Researcher: The target is the molybdopterin synthase sulfur carrier subunit from Planctomycetota.

Its sequence is: MGRVADEGIMLQVKLFAQARQLAGSTQIELPWSDGQNVSRLKTELGQRCPALVPLIPSLLVAINNVYAANEAEIRCSDEVACFPPVSGG

The starting minibinder is: QPEKDAKEIVKLLIKLFEKGDEAVEELASMFMTFVANGGRLSKKDLKKLARLFAKVIVKYGFDGILKILEKSKSKNYRELAKLVKEEMKKQ

A model of the two together, with the target as the first chain:
């Protein structure tokens, strides 16, 4: 019986500053899947919230309060936060 | 360990973010940019980051952030600490 969708693990992703403003929310829920990493997270963010797409390539990600590169693995229990970089403008 | 110093600061900024203060949001984004760039920003951006830190530290009484920066083994974090102290004198 296909209970996978009902028992799917949801990852809470906090959004800061311009990312929050573009998304219209302080956080987004994404399904967690085995092998999840920052790069896939960014792809899924853009799919879930198209308004974030222009920001995605430069988006900075922290996993459990530590800056994480695109290849960094995300576990189902991790806390994830996303920050746009701030250029000197 | 600059990564450990950054983690402690980021943890605090994320907690303060929940209070809805826009200055904390901007500080968190700008500090994350500083971390991602290996502790390097333009002089203009470093001064802006220092002003945001000074404002948040004075507003919330978080001298501990300044001490983390001052005691860091990273030269770039210690330089930021000097700039934060200079900005706090202007308050």
């Amino acid at each position: 019986m296909g209970r996978v969708a009902d028992e799917g693990i949801m990852l809470q992703v906090k959004l800061f500053a311009q990312a929050r403003q573009l998304a219209g929310s302080t956080q987004i829920e994404l399904p967690w899947s085995d092998g999840q990493n920052v790069s896939r997270l960014k792809t899924e963010l853009g799919q879930r919230c198209p308004a974030l797409v222009p920001l995605i390539p430069s988006l900075l990600v922290a996993i459990n309060n530590v800056y994480a590169a695109n290849e960094a693995e995300i576990r189902c229990s991790d806390e994830v936060a996303c920050f746009p970089p701030v250029s000197g403008g | 360990q600059p990564e450990k110093d950054a983690k402690e600061i980021v943890k605090l900024l994320i907690k303060l973010f929940e209070k809805g203060d826009e200055a904390v949001e901007e500080l968190a984004s700008m500090f994350m940019t500083f971390v991602a760039n290996g502790g390097r920003l333009s002089k203009k951006d470093l001064k802006k980051l220092a002003r945001l830190f000074a404002k948040v530290i004075v507003k919330y009484g978080f001298d501990g952030i300044l001490k983390i920066l001052e005691k860091s083994k990273s030269k770039n974090y210690r330089e930021l600490a000097k700039l934060v102290k200079e900005e706090m004198k202007k308050q």

Modeller: All structures and binding outcomes here are computed predictions, not measurements.

Researcher: In the first trial, is the binder improved by Ala28 to Asp, in its second helix?

Modeller: It appears not; predicted binding worsens. Ala28 rests against target Phe16 and Phe83, and a charged group probably suits that oily spot poorly. The variant has no reliable pose, so its contacts are unknown.

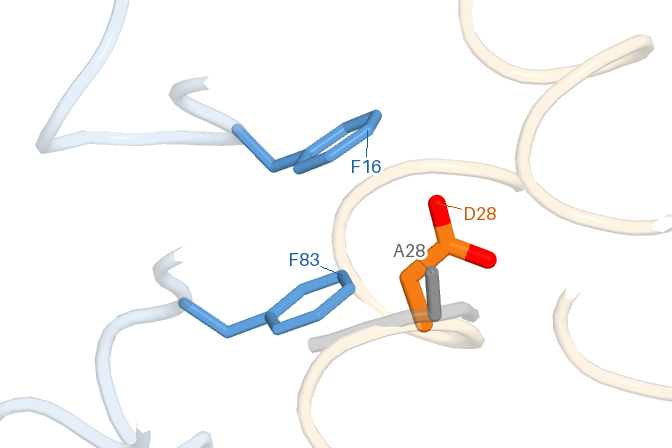
Ala28 to Asp beside target Phe16 and Phe83, with the old side chain gray, the new one orange and target residues blue. Only one of the repeated predictions is pictured each time, with dashes for its possible hydrogen bonds; some don't hold up in repeat predictions, and the text doesn't count them.

Researcher: Suppose Ser29 to Arg, Met32 to Val, Thr33 to Ser and Asp45 to Glu were present. Would it become a poorer binder?

Modeller: Yes, a poorer one is predicted, with no dependable pose. In the starting design, Met32 lies against target Leu60, Tyr67 and Phe83, while Thr33 and Asp45 hydrogen-bond to the backbone of target Val86 and Gly88, respectively. Valine may be too short and arginine too bulky, but no single substitution can be blamed.

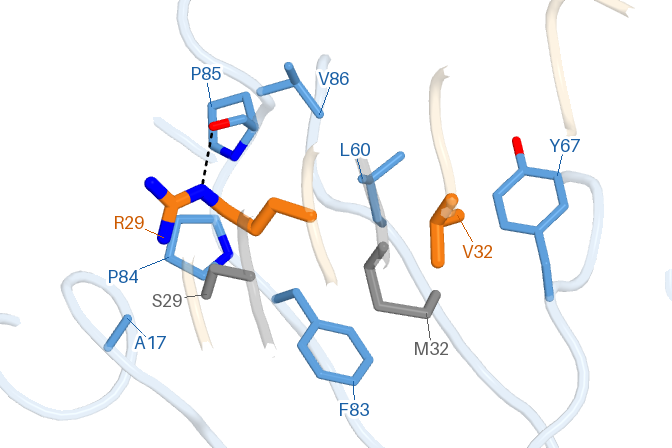
Met32 to Val and Ser29 to Arg, with target Leu60, Tyr67, Phe83 and Val86.

Researcher: Following Met30 to Tyr, in the second helix, how does the binder compare?

Modeller: It is predicted to bind far better and becomes the baseline, the best design so far. Both side chains lie against target Val86. Elsewhere, binder Glu25 gains packing on target Ala17 and binder Thr33 on Val86, while binder Met32 loses target Leu60. The helix may sit differently, but these small shifts hardly explain so large a gain.

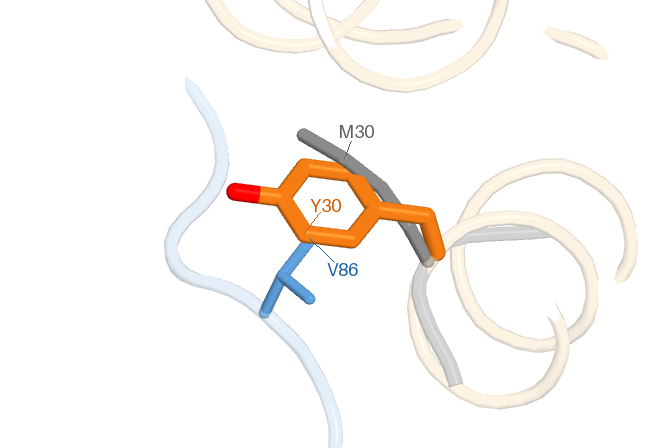
Met30 to Tyr beside target Val86.

Researcher: What's the likely effect of Lys11 to Ser, Glu25 to Tyr, Thr33 to Ala and Asp45 to Thr?

Modeller: Likely a large loss in binding, and the pose is uncertain. Tyrosine cannot reproduce Glu25's salt bridge with target Arg20, alanine lacks Thr33's hydrogen-bonding hydroxyl, and serine has less reach than Lys11 toward target Asn65. Any of these could contribute.

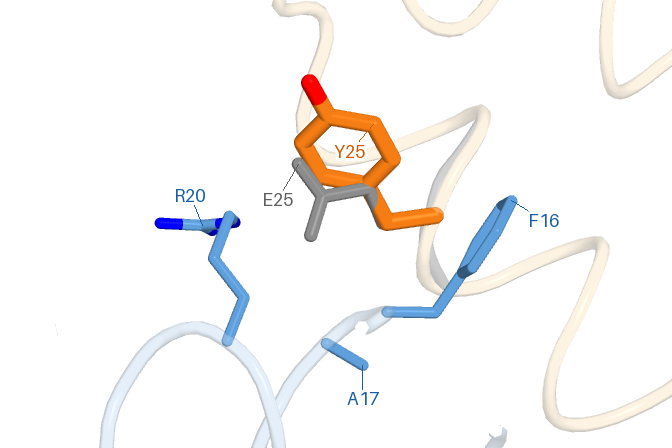
Glu25 to Tyr, laid onto the earlier design's pose, with target Phe16, Ala17 and Arg20.

Researcher: Is Glu25 to Lys, alone, neutral for binding?

Modeller: No, it's predicted to be very detrimental. Glu25, in the second helix, touches target Phe16, hydrogen-bonds to the backbone of target Ala17 and pairs with Arg20. Lysine puts a positive charge near that arginine, so attraction presumably turns into repulsion.

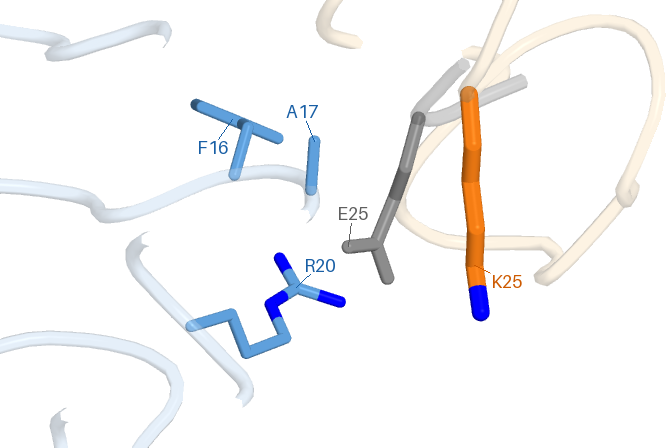
Glu25 to Lys with target Phe16, Ala17 and Arg20.

Researcher: Is the binder improved by Phe17 to Gln, in the first helix?

Modeller: It appears so, by a large predicted margin, and this becomes the baseline. The phenylalanine leans on target Lys14, Phe16 and Thr26. Glutamine keeps the Phe16 contact and hydrogen-bonds to the backbone of target Leu15, while binder Ile14 gains target Ala81. An amide can satisfy exposed backbone groups as a phenyl ring cannot, which may contribute.

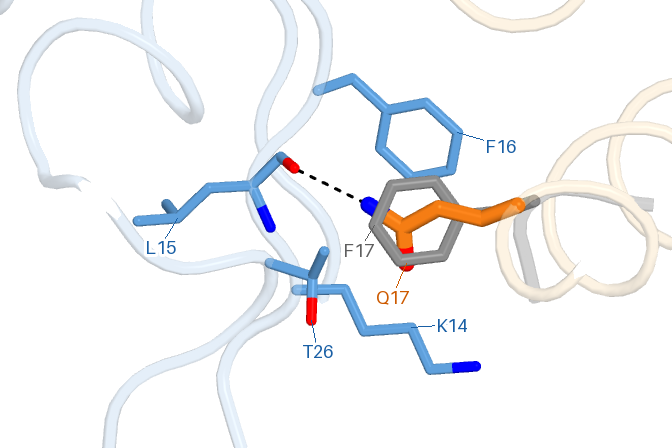
Phe17 to Gln with target Lys14, Leu15, Phe16 and Thr26.

Researcher: Suppose Tyr30 to Ala were present. Would binding be poorer?

Modeller: No, it's predicted to be about as good as before, and the baseline keeps tyrosine. Alanine still touches target Val86. Binder Met32 gains target Ala62, while binder Glu3 and Thr33 lose packing on target Val66 and Val86, respectively. The ring seems dispensable, so the earlier gain may owe more to removing methionine.

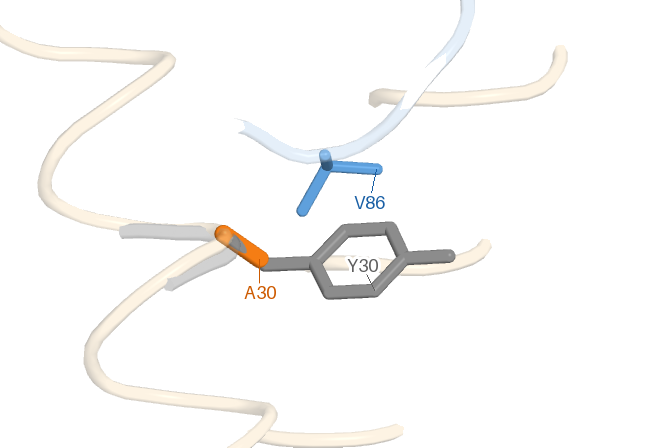
Tyr30 to Ala beside target Val86.

Researcher: Following Leu13 to Ile, Glu25 to Asp, Ala28 to Gly and Asp45 to Asn, how does it compare with the baseline?

Modeller: It is predicted to bind better, and all four enter the baseline. Asp25 keeps the links to target Ala17 and Arg20. Gly28 only grazes target Phe83, and position 13 remains marginal. Asn45, in the third helix, hydrogen-bonds to the backbone of target Ser87 and Gly89, which aspartate scarcely reached. Binder Ser42 also bonds to Gly89, and binder Met32 gains target Leu60 and Ala62. A firmer hold on the target's tail is plausible, though the credit cannot be divided.

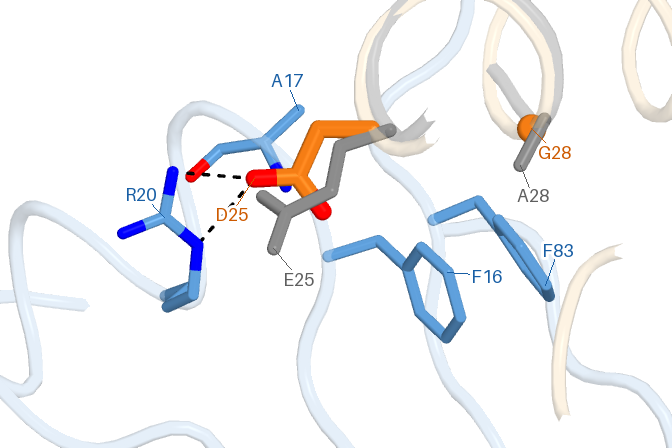
Glu25 to Asp and Ala28 to Gly, with target Phe16, Ala17, Arg20 and Phe83.

Researcher: What's the likely effect of Asp25 to Trp, Ser29 to Ala, Tyr30 to Phe and Ser42 to His?

Modeller: Likely no real change in binding, so the baseline stands. Trp25 gives up the salt bridge and hydrogen bond but lies against target Phe16 and Arg20. Ala29 trades a backbone hydrogen bond to target Pro84 for packing, and Phe30 still meets target Val86. His42, in a loop, bonds to target Gly88 and Gly89. New packing may offset the lost polar contacts.

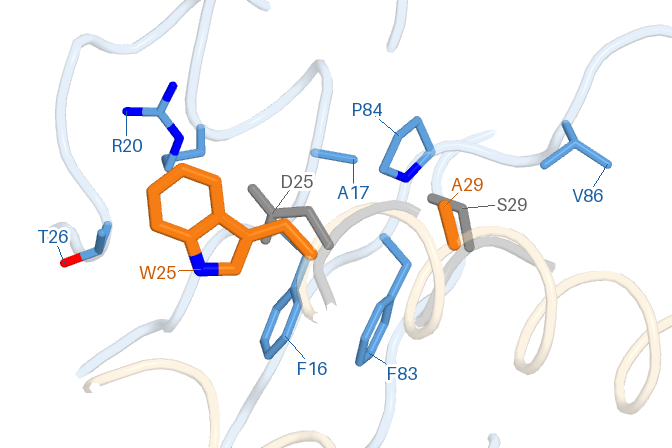
Asp25 to Trp and Ser29 to Ala, with target Phe16, Arg20 and Pro84.

Researcher: Is Glu22 to Gln, in the second helix, a neutral change?

Modeller: Yes, it's predicted to be neutral, and it isn't kept. Glu22 only brushes target Arg20 and Gln21, and glutamine makes no lasting contact. This peripheral charge seems to contribute little.

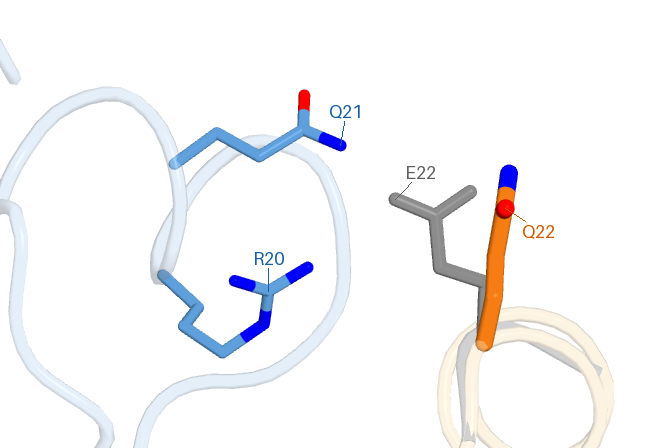
Glu22 to Gln near target Arg20 and Gln21.

Researcher: Is the binder improved by Val35 to Ala, in the same helix?

Modeller: It appears not; predicted binding worsens. Val35 has only a glancing contact with target Tyr67, which alanine loses, and neighbouring binder Ala36 comes away from target Leu60. Valine may help seat this end of the helix.

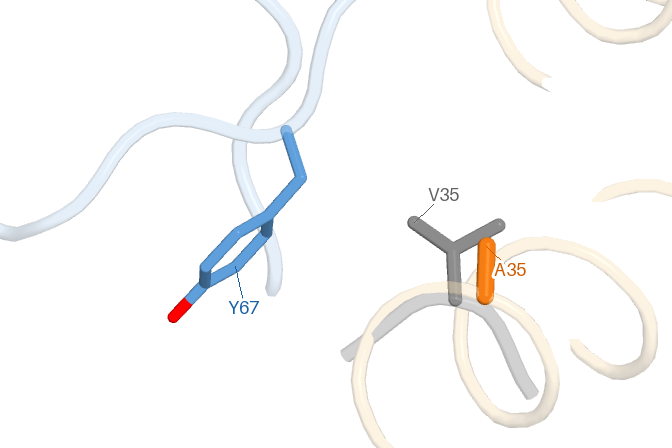
Val35 to Ala near target Tyr67.

Researcher: Suppose Lys11 to Val, Asp25 to Ile, Thr33 to Asp and Asn45 to Gln were present. Would it be a poorer binder?

Modeller: Yes, a much poorer one is predicted, without a trustworthy pose. All four positions touch the target in the baseline. Isoleucine cannot pair with target Arg20, aspartate replaces the hydroxyl bonded to target Val86 with a charge, and the longer glutamine may misplace the amide that holds the tail. Their separate effects are unknown.

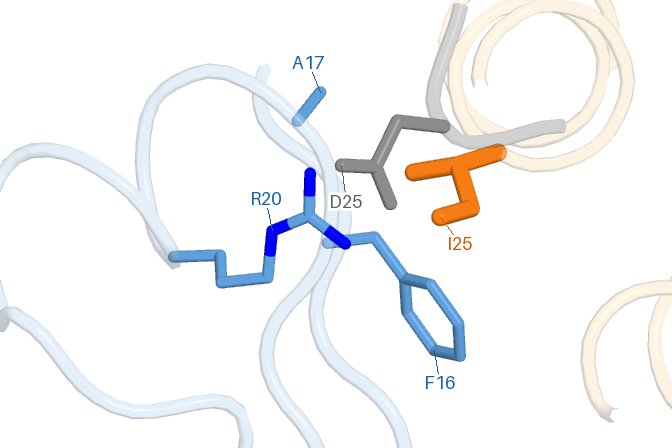
Asp25 to Ile with target Phe16, Ala17 and Arg20.

Researcher: Following Ala6 to Leu, Lys11 to Met, Tyr30 to Met and Ala36 to Val, how does it compare?

Modeller: It is predicted to bind worse than the baseline. Leu6 makes no lasting contact, while Met11 still meets target Asn65, Met30 target Val86, and Val36 target Leu60 and Tyr67. Binder Ile13 gains target Phe16, but binder Met32 loses target Leu60 and Ala62, and Asn45 loses its bond to target Gly89. The bulkier Val36 might lift the helix, or restoring Met30 might undo the earlier gain.

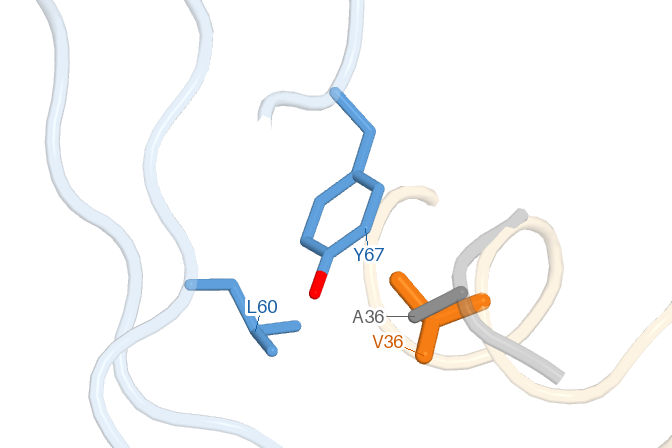
Ala36 to Val with target Leu60 and Tyr67.

Researcher: What's the likely effect of Asp25 to Glu, Ser29 to Ala, Tyr30 to Phe and Ser42 to Asn?

Modeller: Likely no real change in binding, and none is kept. Glu25 preserves the links to target Ala17 and Arg20, suggesting that either acid fits. Ala29 and Phe30 rest on target Pro84 and Val86. Asn42 bonds to target Gly88 and retains the backbone pairing with Gly89. Binder Gln17 and Asn45 lose hydrogen bonds to target Thr26 and Gly89, respectively, with no evident net cost.

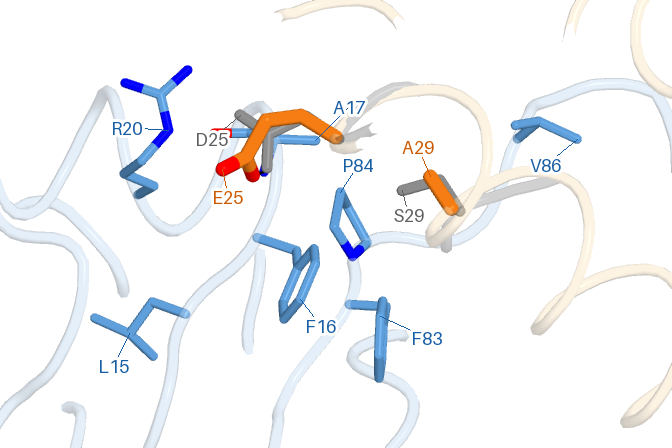
Asp25 to Glu and Ser29 to Ala, with target Ala17, Arg20 and Pro84.

Researcher: Are Val10 to Thr, Leu12 to Ile, Gln17 to Trp and Ser29 to Ala neutral together?

Modeller: Yes, neutral in the predictions, so the baseline stays. Thr10 still touches target Asn65, position 12 stays off the interface, and Ala29 again meets target Pro84. Trp17 loses the backbone bonds to target Leu15 and Thr26 but covers target Lys14, Phe16 and Thr26. Binder Glu18 gains a salt bridge with Lys14, while binder Ile14 and Met32 lose some packing. Glutamine's hydrogen bonds therefore seem replaceable, at least in this combination.

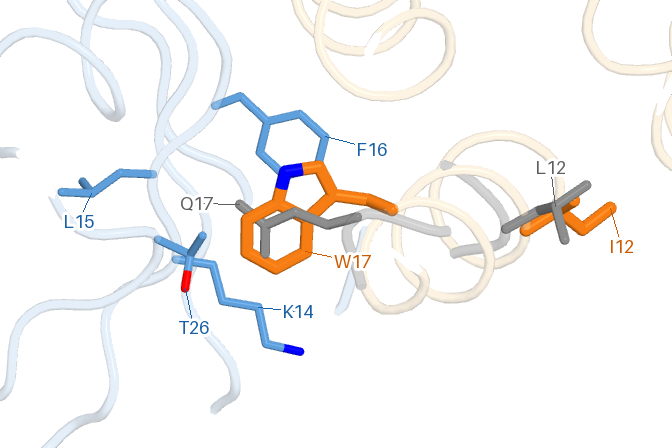
Gln17 to Trp and Leu12 to Ile, with target Lys14, Leu15, Phe16 and Thr26.

Researcher: Is the binder improved by Asp25 to Gly?

Modeller: It appears not; predicted binding worsens. Glycine only skims target Phe16 and Ala17, losing the hydrogen bond and the salt bridge with target Arg20. Unlike tryptophan, it offers no packing in return, and it may also loosen the helix.

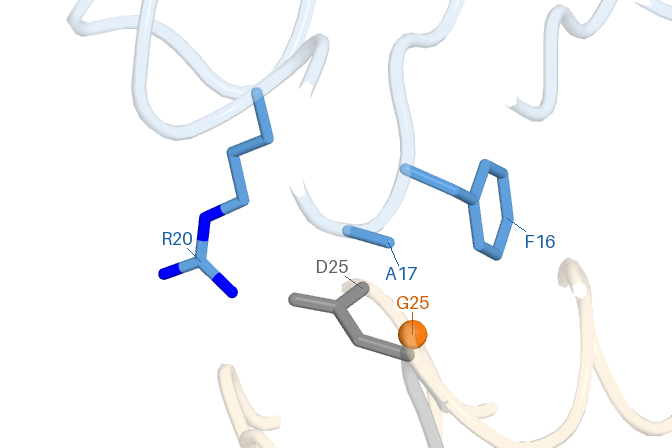
Asp25 to Gly with target Phe16, Ala17 and Arg20.

Researcher: Suppose Lys7 to Phe, Ile14 to Tyr, Thr33 to Val and Asn37 to His were present. Would binding be poorer?

Modeller: Yes, far poorer in the predictions, with the pose unresolved. In the baseline's first helix, Lys7 lies along target Asn65 and Val66, and Ile14 nestles among target Lys14, Phe16, Ala81 and Phe83, where tyrosine may be too large. Valine mimics Thr33's shape but cannot make its hydrogen bond. These remain possibilities, since the substitutions come together.

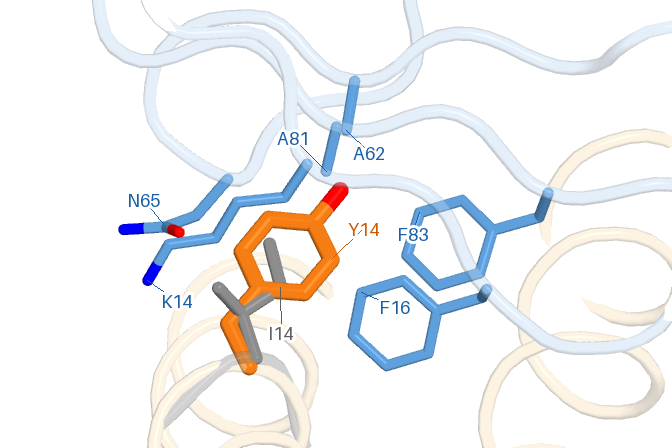
Ile14 to Tyr, laid onto the earlier design's pose, with target Lys14, Phe16, Ala81 and Phe83.

Researcher: Following Asn37 to Leu, in the second helix, how does it compare?

Modeller: It is predicted to bind comparably, so asparagine stays. Leucine turns a faint contact with target Gly89 into packing, but a terminal glycine presumably offers little oily surface to bury.

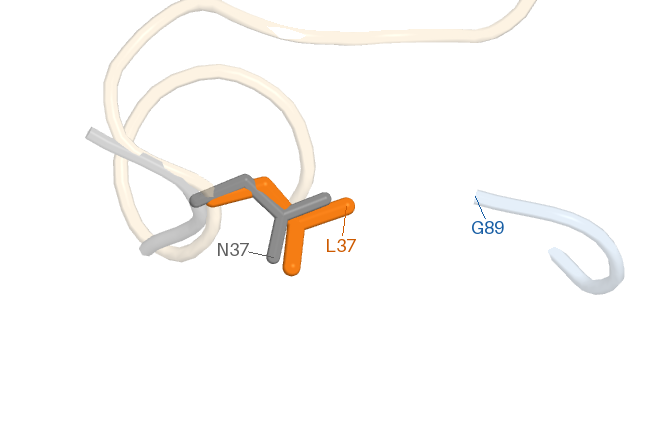
Asn37 to Leu beside target Gly89.

Researcher: What's the likely effect of Lys7 to Ala, Val10 to Ala, Gln17 to Pro and Gly28 to Asp?

Modeller: Likely a large loss in binding, with no reliable pose. The alanines shorten side chains that meet target Asn65, while proline removes glutamine's amide and may kink the first helix. Asp28 again puts a charge by target Phe83, which was unfavorable alone, though its share here is unknown.

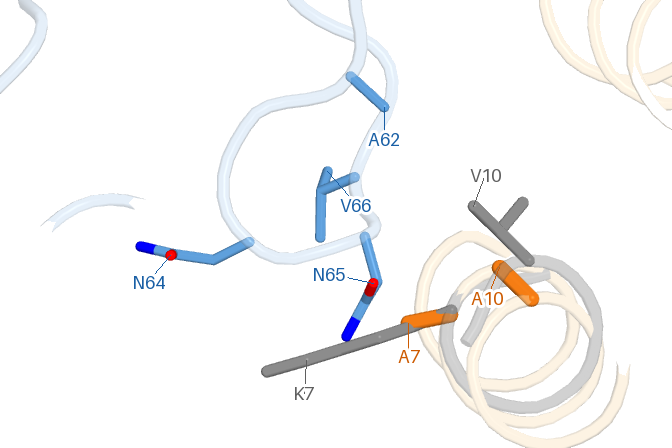
Lys7 to Ala and Val10 to Ala, laid onto the earlier design's pose, with target Asn65 and Val66.

Researcher: Which design is best overall?

Modeller: The baseline carrying Leu13 to Ile, Phe17 to Gln, Glu25 to Asp, Ala28 to Gly, Met30 to Tyr and Asp45 to Asn. It is predicted to bind far better than the start, with a confidently modelled interface.

Its sequence is: QPEKDAKEIVKLIIKLQEKGDEAVDELGSYFMTFVANGGRLSKKNLKKLARLFAKVIVKYGFDGILKILEKSKSKNYRELAKLVKEEMKKQ

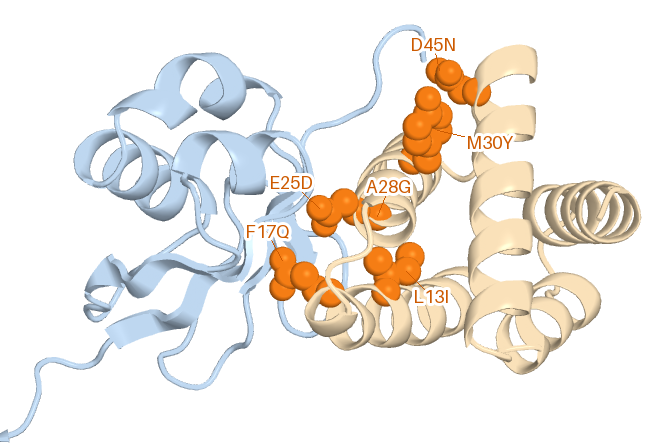
The final complex, with the target pale blue, the binder pale orange and side chains that differ from the start as orange spheres.

Researcher: What does this target want from a binder?

Modeller: The predictions favor nonpolar side chains over the target's Phe16, Leu60, Tyr67 and Phe83: binder Ile14, Met32 and Ala36, supported by Val35, with a very small residue at 28. Binder Lys7, Val10 and Lys11 cover target Asn65.

Around that patch, they favor an acid at binder position 25, facing target Arg20, and glutamine over phenylalanine at 17, though tryptophan is tolerated at either position in combination. At 30, tyrosine beats methionine, but alanine does about as well as tyrosine.

Along the target's tail, the favored design hydrogen-bonds to the backbone through Thr33, Ser42 and Asn45. Every variant replacing Thr33 loses its reliable pose, although always with other substitutions present. Positions 22, 29, 37 and 42 appear more forgiving.

The clearest things the predictions disfavor are lysine or glycine at 25, aspartate at 28, and trimming Val35 to alanine.